Reading a nanobody interface one edit at a time: a DNA-binding IclR family regulator as the target

The target is a DNA-binding transcriptional regulator of the IclR family from Actinomycetes, and the sequence used here may be only one domain of it. The binder is a nanobody, a single antibody domain that meets its target mainly through three loops, CDR1, CDR2 and CDR3, with help from the framework between them. Binder positions are counted straight along the chain, not by an antibody numbering scheme.

Target sequence: MSTAAGEDRLLAVAAPVLMQLRDLTGESAQLYRRQGDERVCVAAAERASGLRDTVPVGSALPMGAGSAAQILLAWEEPDRLHRGLRGAKFSAATLASVRRRGWAHSVGEREQGVASVSAPIRGSGGKVIAAVSVSGPIERLTRAPGRLHAVPVMAAAERITEAMRRTS

Starting nanobody: EVQLVESGGGLVQPGGSLRLSCAASGGTIRNSIMGWFRQAPGKEREFVAAIDVSKGVTAYADSVKGRFTISADNSKNTAYLQMNSLKPEDTAVYYCAKDDDGDFSDWGQGTLVTVSS

The structures and the effects of every edit described here are computed, not measured in any experiment.

In the starting model, the nanobody sits on a largely helical face of the target that mixes charged and greasy residues. CDR1 contributes I33, which lies against target R147 and V151, and N31, whose backbone hydrogen-bonds to R147. In CDR2, D52 and V57 both touch target V151, A59 rests on M154, and the side chain of K55 hydrogen-bonds to the backbone of L148. The framework adds F47, which pairs backbone to backbone with target R100 and covers R101 and M154. It also supplies two salt bridges, D62 with R165 and K65 with E158. In CDR3, D99 forms a salt bridge with target R147, and D103 forms one with R101.

Each step below changes one or two binder residues in the best design so far, called the baseline. An edit is carried forward only if it is predicted to improve on that baseline. Before reading each outcome, try to guess it from the chemistry.

The first step is F104→Y, near the end of CDR3. With this edit in place, the target is predicted to be engaged worse than by the baseline, so F104 stays. In the baseline, F104 only grazes target W103. Y keeps the aromatic ring and adds a hydroxyl group, but the model no longer settles on a trustworthy placement for the nanobody. Without one, there are no new contacts to read, and the cause stays open.

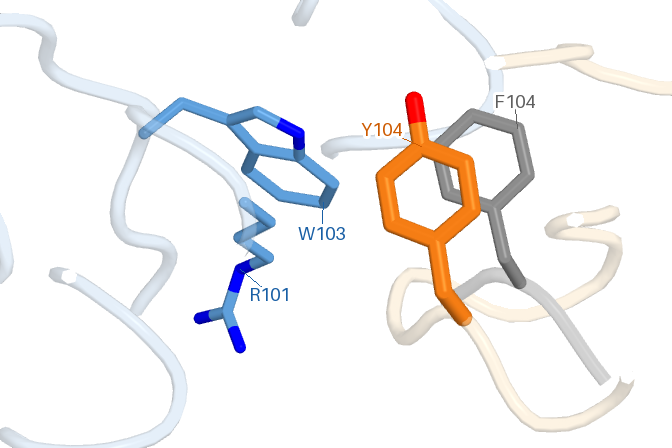
F104→Y in CDR3, with the old side chain in gray, the new one in orange, and target residues R101 and W103 in blue. Only one of the repeated predictions is pictured each time, with dashes for its possible hydrogen bonds; a bond that most other predictions lack is treated as absent in the text.

The next step is D99→M, at the start of CDR3. After this edit, the binder is predicted to bind tighter, and M99 joins the baseline. D99 held a salt bridge with target R147. M99 gives up that charge pairing and instead lies against both R147 and the aromatic W103. A plausible reading is that a long, nonpolar side chain suits the neighborhood of W103 better than a short, charged one.

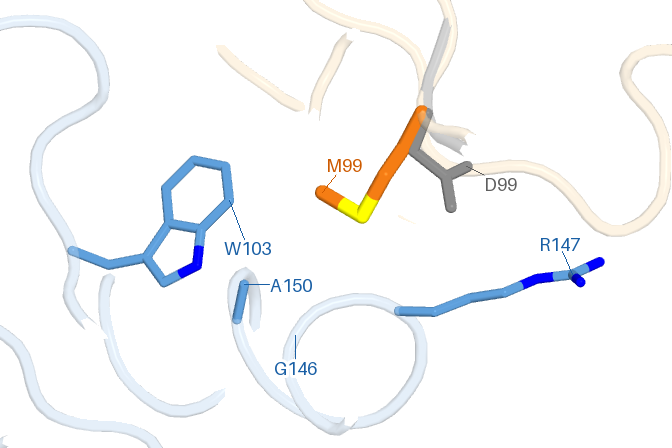
D99→M in CDR3, shown with target residues W103, G146, R147 and A150.

Attention moves to CDR2 with D52→T. The binding outlook for this edit is strongly negative: the prediction is far worse than the baseline, and D52 is kept. D52 sits against target V151. With T52, the model gives no dependable placement, so whatever T52 would touch cannot be read. The contacts do not explain why so modest a change in size should cost so much.

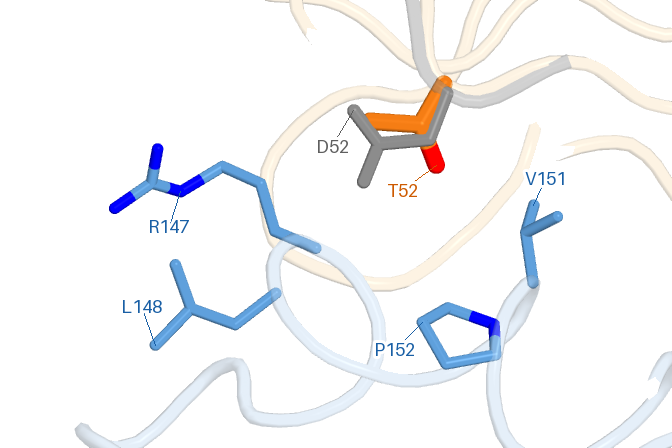
D52→T in CDR2, shown with target residues R147, L148, V151 and P152.

A59→T comes next, at the far end of CDR2. This variant is predicted to bind the target less avidly than the baseline, and A59 stays. A59 rests on target M154. T59 keeps that contact and even gains a hydrogen bond to E158, while K65 of the binder now also lies against E158. The losses are elsewhere: F47 gives up its backbone pairing with R100 and its cover over R101, and M99 moves off R147. T is larger than A, so it may disturb a close fit here, and one new hydrogen bond does not make up for that in the prediction.

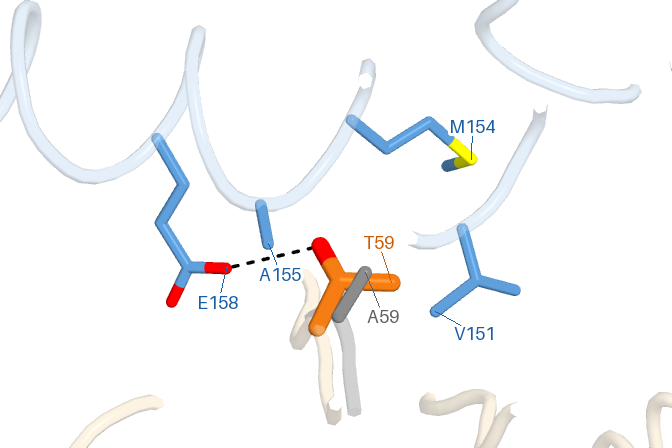
A59→T in CDR2, shown with target residues V151, M154, A155 and E158.

The following step returns to an earlier CDR2 position with D52→W. In the binder, this edit is predicted to weaken binding to the target severely, so D52 remains. D52 touches V151, and W is the largest side chain available. Once more the model finds no reliable placement. The likely reason is bulk: W52 may simply be too big for the space beside V151.

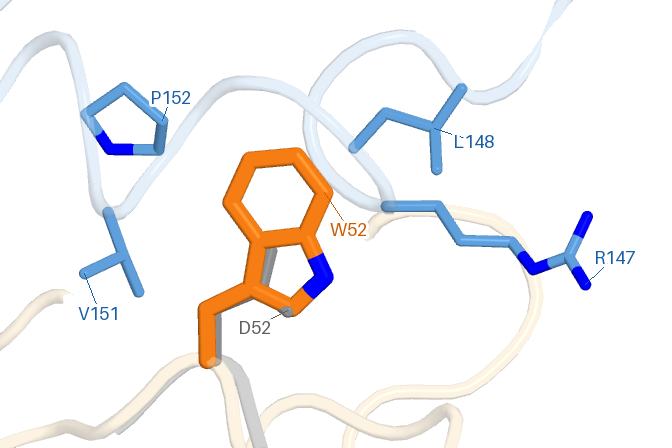
D52→W in CDR2, shown with target residues R147, L148, V151 and P152.

Now CDR1 is tested with N31→G. When introduced into this binder, the edit is predicted to leave binding about unchanged, and N31 is kept. In the current baseline, N31 has no lasting contact with the target, and G31, which has no side chain beyond a hydrogen, has none either. The salt bridge between binder D103 and target R101 is missing from the new model, yet the overall prediction hardly moves. The simplest inference is that the N31 side chain was contributing little.

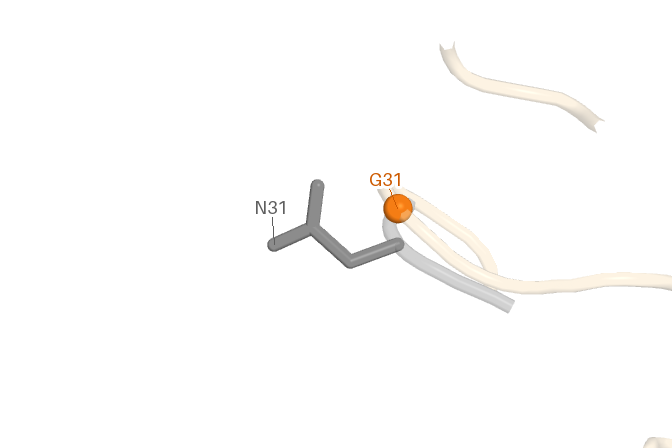
N31→G in CDR1, where no target residue is close enough to be drawn.

Two positions along in CDR1, the edit is I33→V. With V33 in place, the target is predicted to be engaged better than by the baseline, and V33 is carried forward. I33 lay against both R147 and V151 of the target; V33, one carbon smaller, keeps only V151. On contacts alone this looks like a loss, so they do not explain the gain. What can be said is that the position stays greasy and still meets V151.

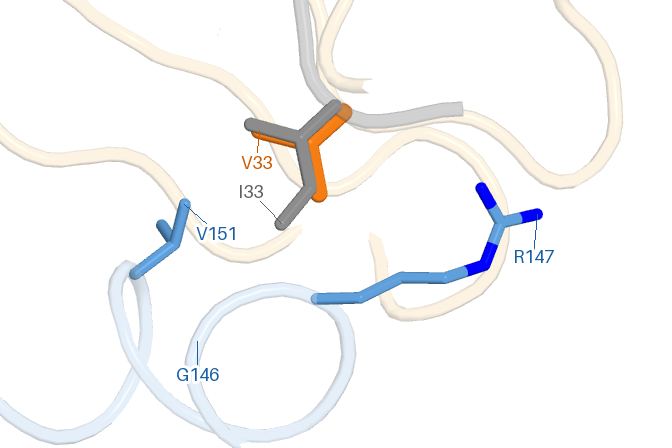
I33→V in CDR1, shown with target residues G146, R147 and V151.

N31→S goes back to the nearby CDR1 position. After this edit, the binder is predicted to bind about as before, and N31 stays. N31 comes only marginally near target R147 in this baseline, and S31 makes no lasting contact. S is small and polar, and swapping it in seems to cost little because little was resting on the side chain.

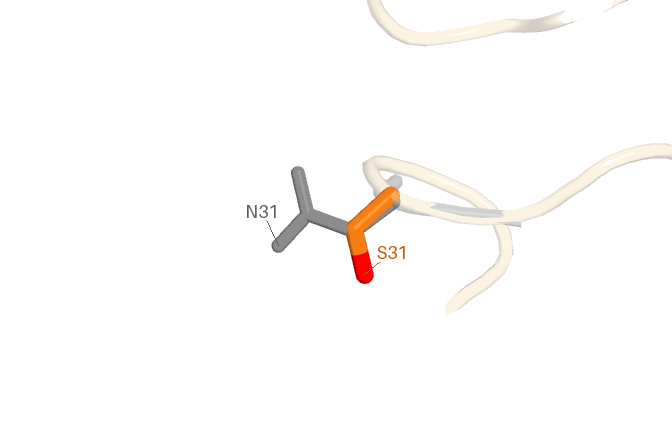
N31→S in CDR1, where no target residue is close enough to be drawn.

The next step is F104→Y again, now on a baseline that carries M99 and V33. This time the binding outlook is positive: the edit is predicted to improve on the baseline, and Y104 is kept. F104 had no lasting contact with the target, whereas Y104 just reaches W103. That contact is too slight to account for the gain with confidence. The same edit was predicted to hurt in the starting design, so its value appears to depend on the residues around it, though which of the two earlier changes matters is not resolved.

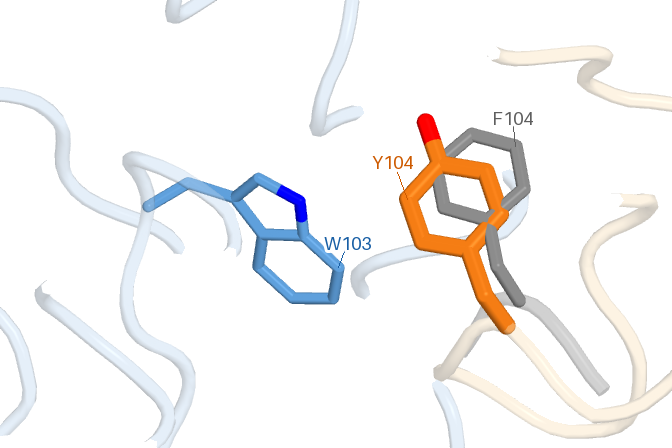
F104→Y in CDR3, shown with target residue W103.

Position 31 is tried with a charged residue, N31→D. The variant is predicted to bind the target about as well as the baseline, and N31 remains. N31 has a fleeting contact with R147; D31 hydrogen-bonds to R147 through its backbone. That bond does not come from the new side chain, which may be why adding a negative charge near an arginine brings no predicted benefit.

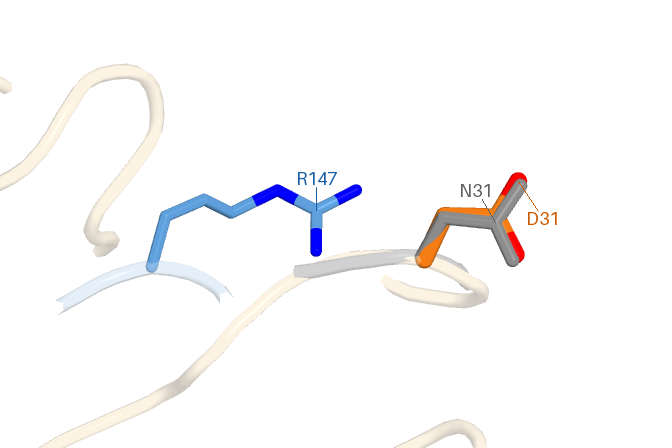
N31→D in CDR1, shown with target residue R147.

In CDR2, the edit is V57→I. In this binder, it is predicted to leave binding about where it was, and V57 is kept. V57 touches only V151 of the target. I57, one carbon larger, touches V151, L24 and P152. More greasy contact might be expected to help, but here the prediction gives it no clear credit.

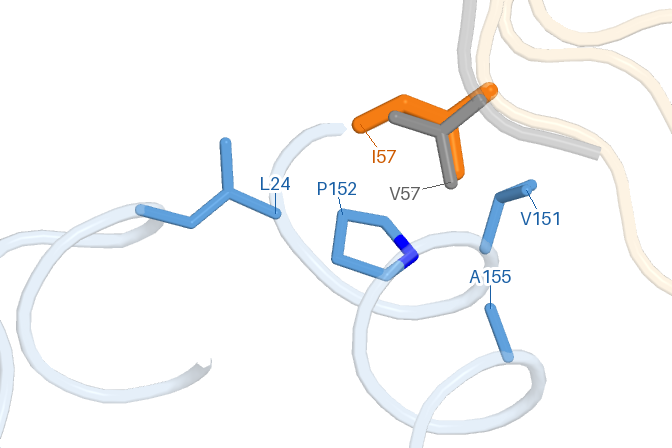
V57→I in CDR2, shown with target residues L24, V151, P152 and A155.

Y104→R puts a long, positively charged side chain into CDR3. When introduced into this binder, it is predicted to impair binding badly, and Y104 stays. Y104 had a slight contact with W103; R104 has no lasting one. Binder D101 now touches target A144, but K65 loses its salt bridge with E162, M99 leaves R147, and D103 loses its salt bridge with R101. The target is rich in arginine here, so repulsion between like charges is a reasonable suspicion.

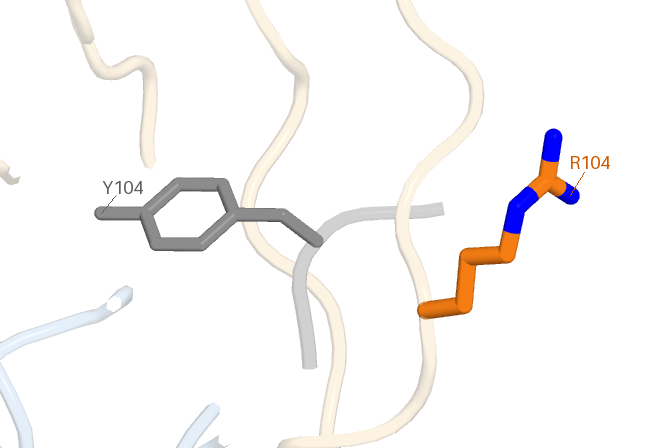
Y104→R in CDR3, with the old binder laid onto the new pose and no target residue close enough to be drawn.

Two edits now arrive together, D52→L in CDR2 and M99→D in CDR3. With both in place, the target is predicted to be engaged far worse than by the baseline, so neither is kept. L52 touches V151 and P152, where D52 touched only V151. D99 keeps no more than a slight contact with W103, where M99 lay against both W103 and R147. The hydrogen bond from K55 to the backbone of L148 is also gone. The pair cannot be separated here, though losing M99 fits the earlier prediction that M is preferred to D at that position.

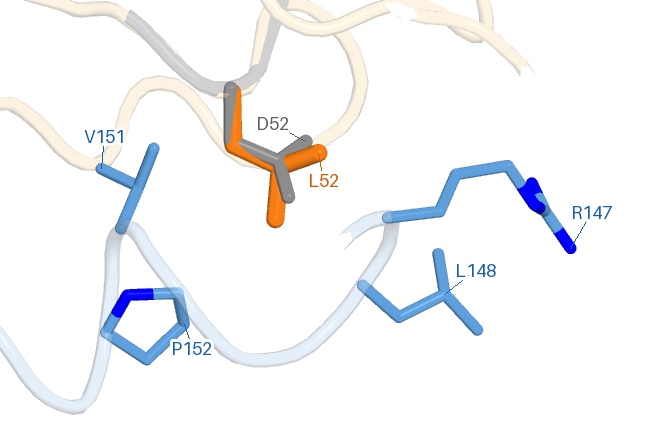
D52→L in CDR2, made together with M99→D, shown with target residues R147, L148, V151 and P152.

D103→N, late in CDR3, keeps the size of the side chain but removes its charge. After this edit, the binder is predicted to bind more loosely, and D103 stays. D103 forms a salt bridge with target R101; N103 has no lasting contact at all. The salt bridge from K65 to E162 disappears as well. The natural inference is that a negative charge is useful opposite R101.

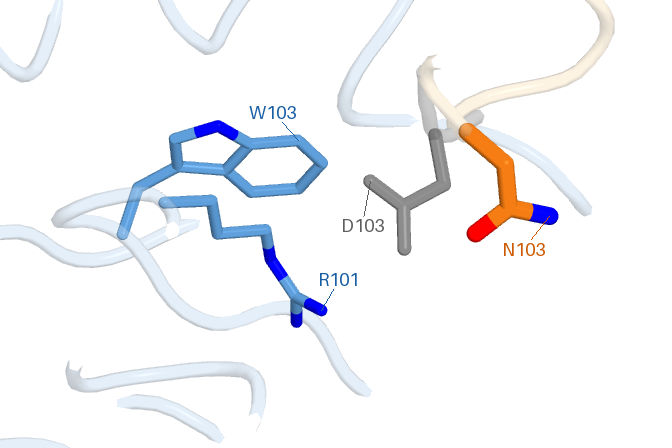
D103→N in CDR3, shown with target residues R101 and W103.

G102→A is a minimal change next door in CDR3. Its binding outlook is predicted to be neutral, and G102 is kept. G102 skims past W103, H105, A144 and R147 of the target; A102 skims past the first three. The added methyl group is small, and it seems to be tolerated without earning anything.

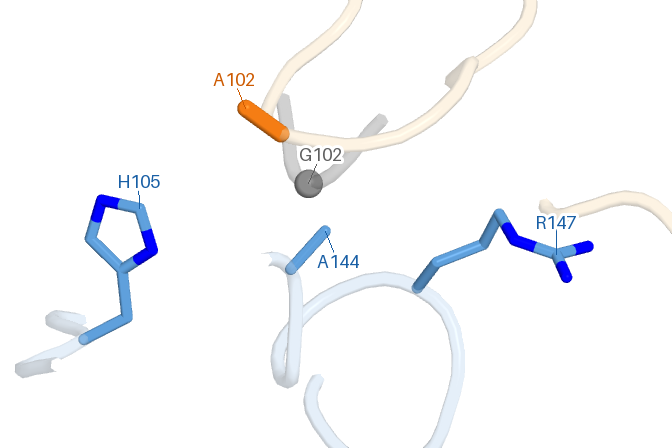
G102→A in CDR3, shown with target residues H105, A144 and R147.

Another pair follows, D52→L with V57→I, both in CDR2. This variant is predicted to bind the target more avidly than the baseline, and both edits are carried forward. L52 reaches V151 and P152, while I57 reaches L24, V151 and P152. Elsewhere, V33 regains R147, M99 also touches G146, and the backbone of D100 hydrogen-bonds to R147. The bond from K55 to L148 is lost. V57→I alone was predicted neutral, so the gain points to L52, or to L52 and I57 acting together on a greasy patch; D52→L was never tried by itself.

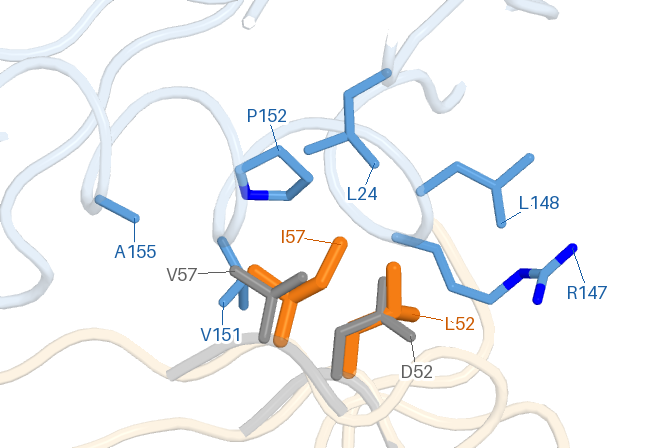
D52→L and V57→I in CDR2, shown with target residues L24, R147, L148, V151, P152 and A155.

That was the last step, and its result is the best design overall. It differs from the start by I33→V, D52→L, V57→I, D99→M and F104→Y, and is predicted to bind far better than the starting nanobody.

Final nanobody: EVQLVESGGGLVQPGGSLRLSCAASGGTIRNSVMGWFRQAPGKEREFVAAILVSKGITAYADSVKGRFTISADNSKNTAYLQMNSLKPEDTAVYYCAKMDDGDYSDWGQGTLVTVSS

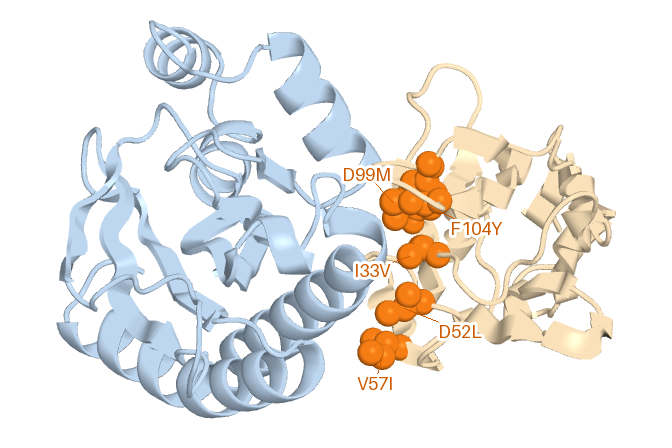
The whole final complex, with the target in pale blue, the binder in pale orange, and the side chains that differ from the start as orange spheres.

What does this target want from a binder? The predictions favor a greasy CDR2 facing L24, V151 and P152 of the target. L52 and I57 do well there as a pair, while T or W at position 52 is best avoided. At 33, a compact greasy residue is favored, with V ahead of I. At 59, small A is preferred to T beside M154.

In CDR3, position 99 favors M, which can lie against W103 and R147, over D. Position 103 should keep its negative charge for R101. Position 104 favors Y over F once M99 and V33 are present, but not in the starting design, and R there is to be avoided. Position 31 tolerates N, G, S or D, and position 102 accepts G or A, so neither is a promising place to look for gains.

The framework contacts made by F47, Y60, D62 and K65 are present in the final model and look worth preserving, though none of them was tested directly.